# Antibody Fv variants against a Corynebacterium helix-turn-helix domain-containing protein

Target sequence: MSKRTKRQYSFDTKMEILRRHKAGELKSDLAKEYGLSSPALINHWVWQVNKGGPDALRPKPKGRPKGSARPAPVTEEDK

Starting Fv, with heavy (HC) and light (LC) chains each numbered sequentially: VH: QVQLQESGPGLVAPSQSLSITCTVSGFSLTSIGVNWVRQPPGKGLEWLGMISLKGHTEYNSALKSRLSISKDNSKSQVFLKMNSLHTDDTARYYCARNGMNFFDYWGQGTTVTVSS VL: DIVLTQSPASLSASVGETVTITCRASGNIFEILAWYQQKQGKSPQLLVYYADNLADGVPSRFSGSGSGTQYSLKINSLQPDDFGSYYCQHDLDYYTFGGGTKLEIK

All structures and binding changes were computed, and none was confirmed by measurement.

## HC Ser31→Val/HC Leu53→Ile/LC Glu31→Tyr

HC Ser31 grazed target Ala23, HC Leu53 packed on target Ala23, Gly24 and Glu25, and LC Glu31 lay against target Trp47 while pairing with Lys51. Per the model, binding moved neither up nor down, and the starting design remained the current lead. Val31 made only glancing contact, Ile53 kept leucine's partners, and Tyr31 retained the packing without the salt bridge. That bridge may have been dispensable, or its loss offset elsewhere.

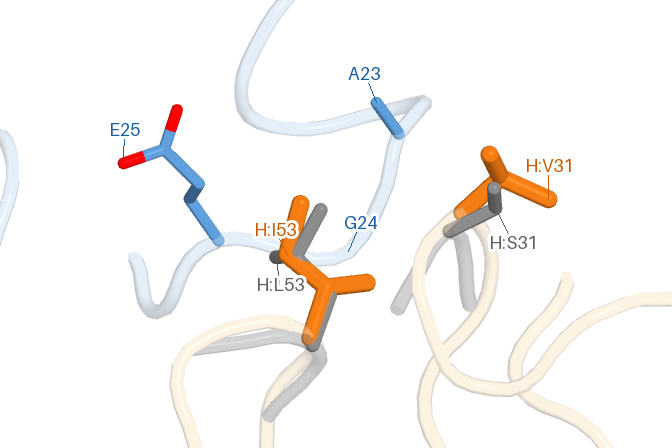
HC Leu53→Ile and HC Ser31→Val beside target Ala23, Gly24 and Glu25, with old side chains gray, new ones orange and target residues blue. Here and below, any dashes link polar atoms that lie close in one sampled model; the discussion ignores those that don't recur across predictions.

## HC Met100→Asp/HC Asn101→Ser/LC Tyr50→Ser

In CDR-H3, Met100 packed on target His21, Lys22 and Val46, and Asn101 hydrogen-bonded to His21. LC Tyr50 covered target Val46 and Asn50. The variant was likely a setback and was dropped. The pose shifted, Asp100 packed only on Lys22, and both serines scarcely reached the target. Shorter side chains probably left too much surface uncovered.

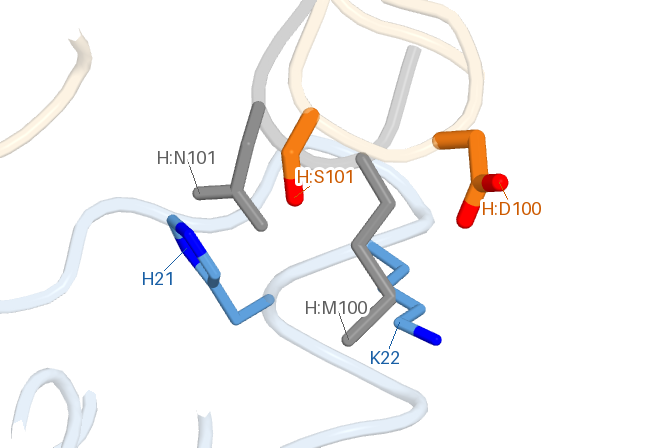
HC Met100→Asp and HC Asn101→Ser near target His21 and Lys22, with the old binder overlaid on the new pose.

## HC His56→Glu

His56, in CDR-H2, packed against and hydrogen-bonded to target Asp29. According to the structural model, the change decreased binding, so histidine stayed. Glu56 lost the hydrogen bond and brought negative charge close to target Glu25 and Asp29. Repulsion from this acidic patch was the likely cause.

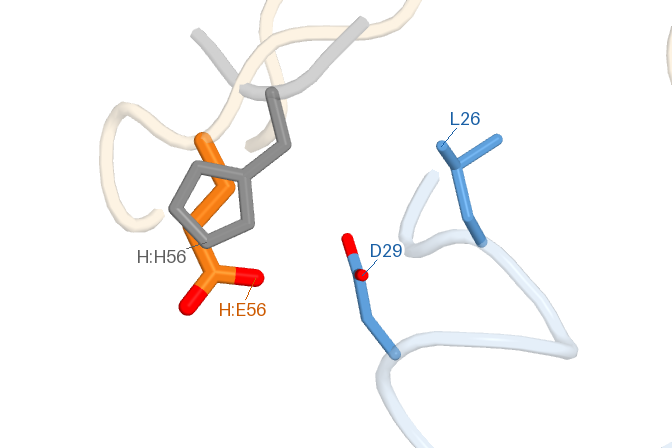
HC His56→Glu near target Leu26 and Asp29.

## LC Phe30→Arg

Phe30, in CDR-L1, rested on target Trp47. With arginine there, predicted affinity rose, and the variant became the current lead. Arg30 still packed on Trp47 and also reached target His44, forming a hydrogen bond. A polar side chain may have suited this partly polar helix face better than a phenyl ring.

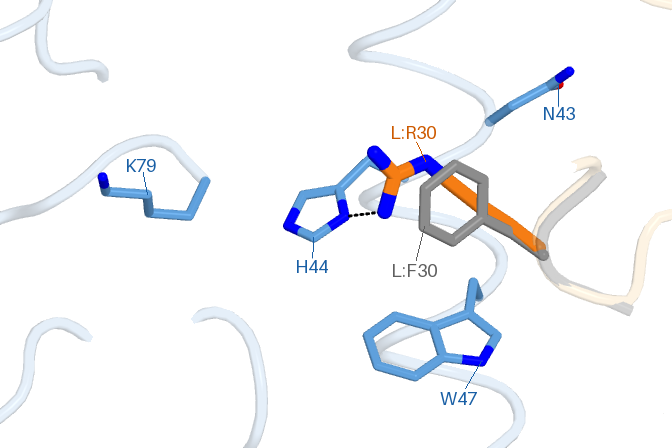
LC Phe30→Arg with target Asn43, His44, Trp47 and Lys79.

## HC Asn101→Asp/LC Tyr50→Gly/LC Asp93→Thr

In the current lead, HC Asn101 only brushed target His21, Lys27, Asn43 and Val46. LC Tyr50 packed on target Val46 and Asn50, and LC Asp93 grazed target Pro39. Against that lead, modelled binding was weaker, and the changes were discarded. Asp101 gained a hydrogen bond to His21 and a salt bridge to Lys27, but Gly50 gave up the ring's packing and Thr93 barely met target Leu26. CDR-H2 also lost packing on Leu26. These losses may have outweighed the new bonds.

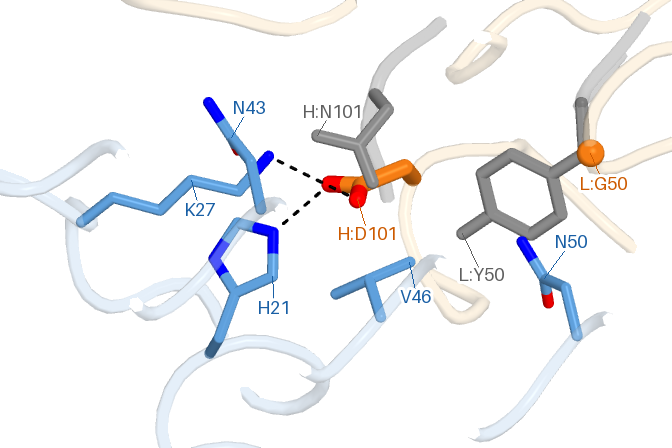
HC Asn101→Asp and LC Tyr50→Gly with target His21, Lys27, Asn43, Val46 and Asn50.

## LC Arg30→Gly/LC Ile32→Arg/LC Asp91→Tyr

Arg30 contacted target His44 and Trp47, and Ile32 packed on target Asn43 and Val46. Asp91, in CDR-L3, made a salt bridge to target Lys27 and backbone hydrogen bonds with Lys27 and Asn43. Per the model, binding moved sharply downward, and the lead was retained. No reliable pose emerged. Removing a side chain, charging a nonpolar contact and breaking an ion pair could each have contributed.

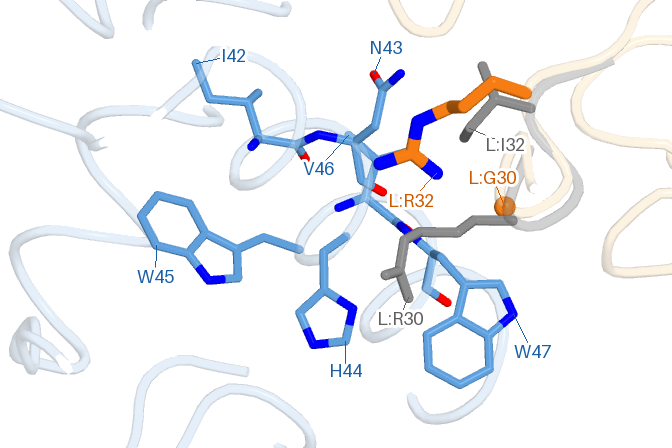
LC Ile32→Arg and LC Arg30→Gly overlaid on the earlier pose, beside target Ile42 through Trp47.

## LC Asn53→Arg

Asn53, in CDR-L2, hydrogen-bonded to target Asn50. The change was likely an improvement and was carried forward. Arg53 packed along Asn50 and hydrogen-bonded to its backbone, although HC Met100 lost its packing on target Val46. Arginine's reach probably let it engage both the surface and the backbone of this helix residue.

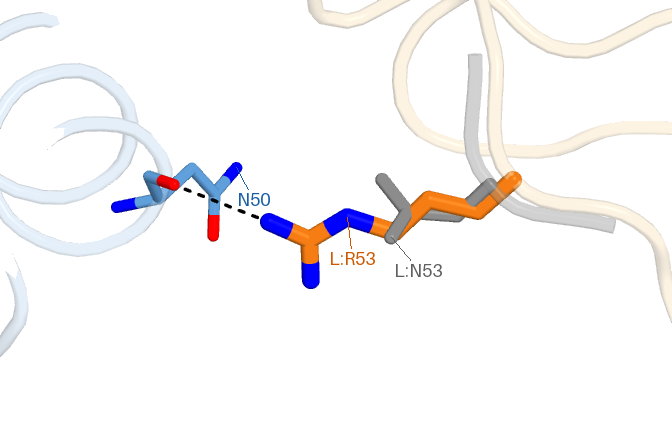
LC Asn53→Arg beside target Asn50.

## HC Leu53→Ala/HC Lys54→Ile/LC Arg30→Tyr

HC Leu53 covered target Ala23, Gly24 and Glu25. HC Lys54 formed a salt bridge with Glu25, despite lying near the positive target Arg20, and LC Arg30 packed on target His44 and Trp47. According to the structural model, the changes greatly decreased binding, and none was kept. Tyr30 preserved arginine's packing, whereas Ala53 and Ile54 made no stable contact. This suggested that the damage lay mainly in CDR-H2's hold on the target loop.

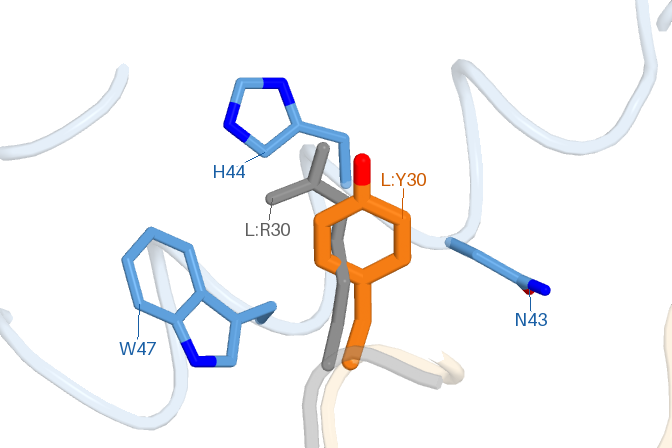
LC Arg30→Tyr with target Asn43, His44 and Trp47.

## HC Ser52→Asn/LC Arg30→Ser/LC Tyr50→His

HC Ser52 lay against target Leu26, LC Arg30 against target His44 and Trp47, and LC Tyr50 against target Val46 and Asn50. With all three replaced, predicted affinity rose, giving a new lead. Asn52 hydrogen-bonded to the backbone of target Gly24, Ser30 packed on target Asn43 and Trp47, and His50 hydrogen-bonded to Asn50. LC Glu31 also gained a hydrogen bond to Trp47, and HC Met100 regained Val46. The added polar contacts plausibly helped, but no single change could be credited.

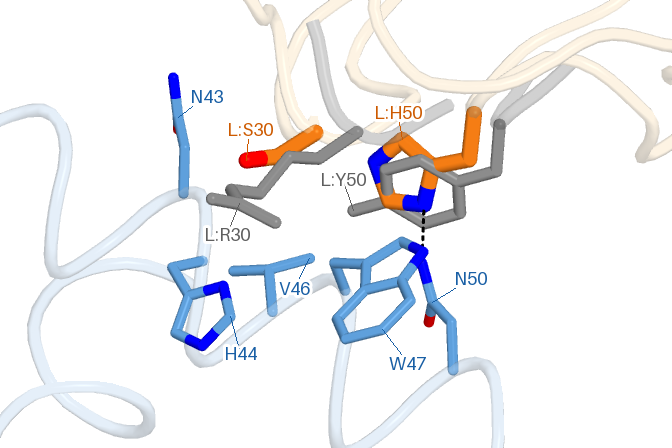
LC Arg30→Ser and LC Tyr50→His with target Asn43, His44, Val46, Trp47 and Asn50.

## LC Ile32→Glu

Ile32, in CDR-L1, packed on target Asn43 and Val46. Compared with the current lead, modelled binding was far weaker, so isoleucine stayed. The complex could not be placed with confidence. A carboxylate against valine would probably shed water without finding a compensating partner. The earlier variant containing Arg32 was also consistent with this site disfavoring charge.

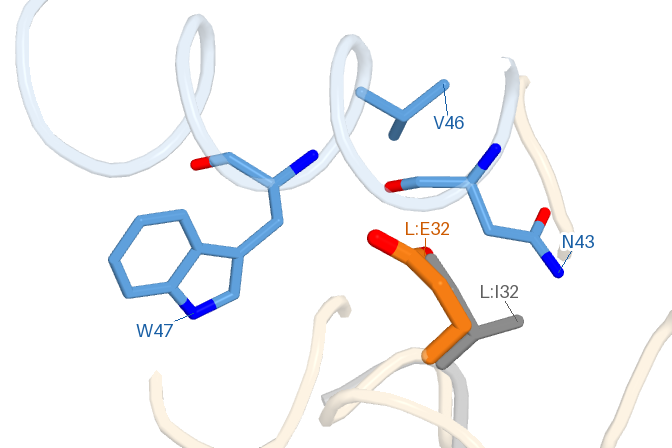
LC Ile32→Glu near target Asn43, Val46 and Trp47.

## HC Ser31→Asn/LC Asp91→Leu/LC Asp93→Leu

HC Ser31 grazed target Ala23, while LC Asp91 bonded to target Lys27 and Asn43. LC Asp93 by now packed on target Leu26 and Lys27 and hydrogen-bonded to the Lys27 backbone and to Ser28. Per the model, binding moved steeply downward, and the variant was set aside. It yielded no dependable pose. Leucine side chains can form neither salt bridges nor hydrogen bonds, so losing the aspartates was a likelier cause than the peripheral HC change.

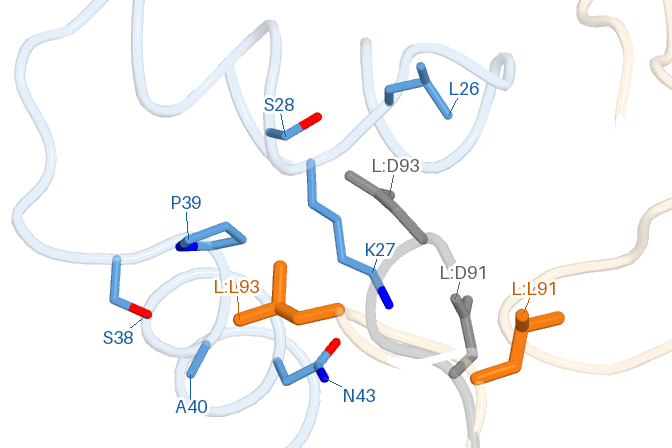
LC Asp91→Leu and LC Asp93→Leu overlaid on the earlier pose, near target Leu26, Lys27, Ser28 and Asn43.

## HC Asn52→Thr/LC Ser30→Asp/LC Arg53→His

HC Asn52 bonded to the target Gly24 backbone, LC Ser30 packed on target Asn43 and Trp47, and LC Arg53 packed on and hydrogen-bonded to target Asn50. The variant was likely a wash, and the lead stood. Thr52 traded its bond for packing on target Leu26, and His53 kept only packing. Asp30 touched Trp47 and gained a hydrogen bond to target His44. Gains and losses may have cancelled.

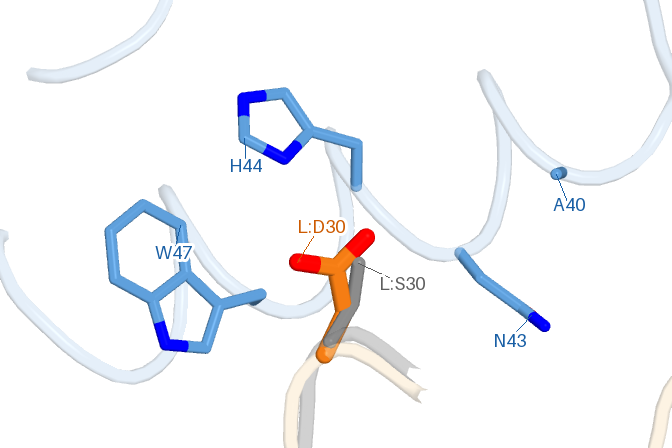
LC Ser30→Asp with target Ala40, Asn43, His44 and Trp47.

## HC Leu53→Val/LC Asp52→Ser/LC Asp91→Val

HC Leu53 packed on target Ala23 and Gly24, LC Asp52 skimmed target Lys51, and LC Asp91 engaged target Lys27 and Asn43. According to the structural model, binding decreased substantially, and the changes were dropped. Val53 and Ser52 held no lasting contact, and Val91 hardly touched its former partners. CDR-H2 also lost bonds to target Gly24, Glu25 and Asp29. Shortening HC 53 and neutralizing LC 91 probably loosened two anchors at once.

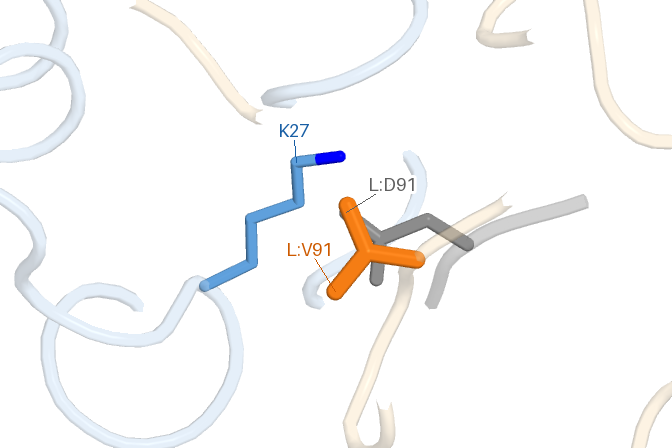
LC Asp91→Val beside target Lys27.

## HC Asn52→Tyr/HC Met100→Leu/LC Ser30→Ile

HC Asn52 bonded to the target Gly24 backbone, HC Met100 packed on target His21, Lys22 and Val46, and LC Ser30 met target Asn43 and Trp47. With these changes, predicted affinity fell steeply, and the lead was unchanged. No trustworthy pose was available to explain the loss. Tyrosine may have crowded the target loop, or branched leucine may have fitted less well than flexible methionine.

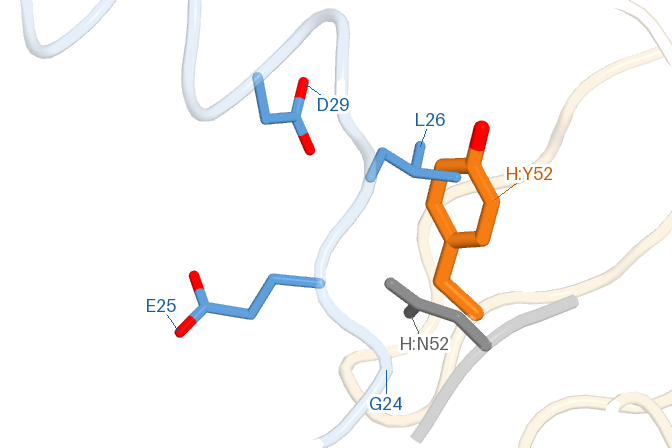
HC Asn52→Tyr overlaid on the earlier pose, near target Gly24, Glu25, Leu26 and Asp29.

## HC Asp104→Ala/LC Ser30→Asp/LC His50→Tyr

HC Asp104 had no persistent target contact, LC Ser30 packed on target Asn43 and Trp47, and LC His50 hydrogen-bonded to target Asn50. Against the current lead, modelled binding was much weaker, and the variant was not adopted. Its pose was uncertain, and the contacts offered no clear explanation. Asp30 and Tyr50 had each been tolerated in other backgrounds, so Asp104 may have supported the shape of CDR-H3, but this was not tested alone.

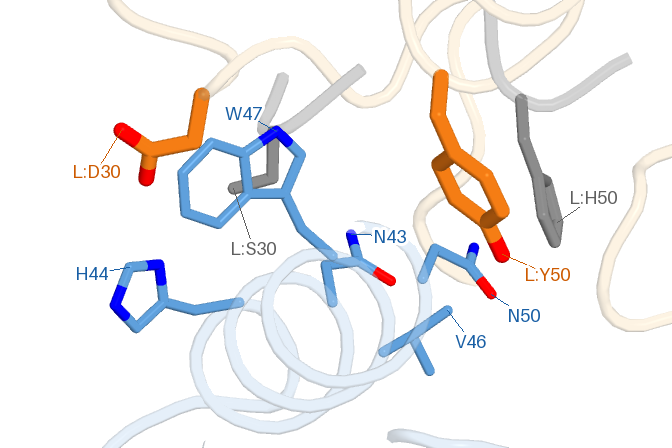
LC Ser30→Asp and LC His50→Tyr with target Asn43, His44, Val46, Trp47 and Asn50.

## Final design

The best design carried HC Ser52→Asn/LC Phe30→Ser/LC Tyr50→His/LC Asn53→Arg. It had a confidently modelled interface and was predicted to bind far better than the starting Fv.

Final sequences: VH: QVQLQESGPGLVAPSQSLSITCTVSGFSLTSIGVNWVRQPPGKGLEWLGMINLKGHTEYNSALKSRLSISKDNSKSQVFLKMNSLHTDDTARYYCARNGMNFFDYWGQGTTVTVSS VL: DIVLTQSPASLSASVGETVTITCRASGNISEILAWYQQKQGKSPQLLVYHADRLADGVPSRFSGSGSGTQYSLKINSLQPDDFGSYYCQHDLDYYTFGGGTKLEIK

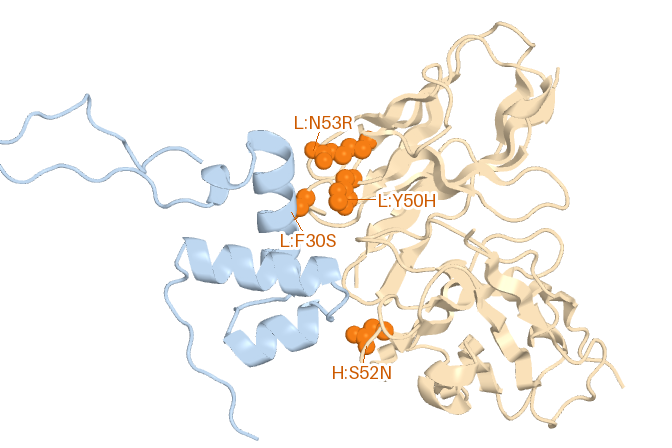
The final complex, with the target pale blue, the binder pale orange and side chains differing from the start as orange spheres.

## What the predictions favored

Along target residues 23–29, the predictions favored a leucine-sized side chain at HC 53 and charge complementarity: HC Lys54 facing target Glu25, HC His56 facing target Asp29, and LC Asp91 facing target Lys27. HC Asn52 and LC Asp93 supplied hydrogen bonds to the target backbone, and HC Met100 spanned target His21, Lys22 and Val46.

On the helix running from target Asn43 to Lys51, they favored nonpolar LC Ile32 against Val46, with hydrogen-bonding LC His50 and Arg53 at Asn50. LC 30, beside target Trp47, accommodated polar residues of quite different sizes.

The clearest changes to avoid, each tested alone, were glutamate at LC 32 and at HC 56. Variants that replaced LC Asp91 or HC Met100, shortened HC 53, or cut LC 50 to serine or glycine were also predicted to bind worse, although that evidence came only from combined changes.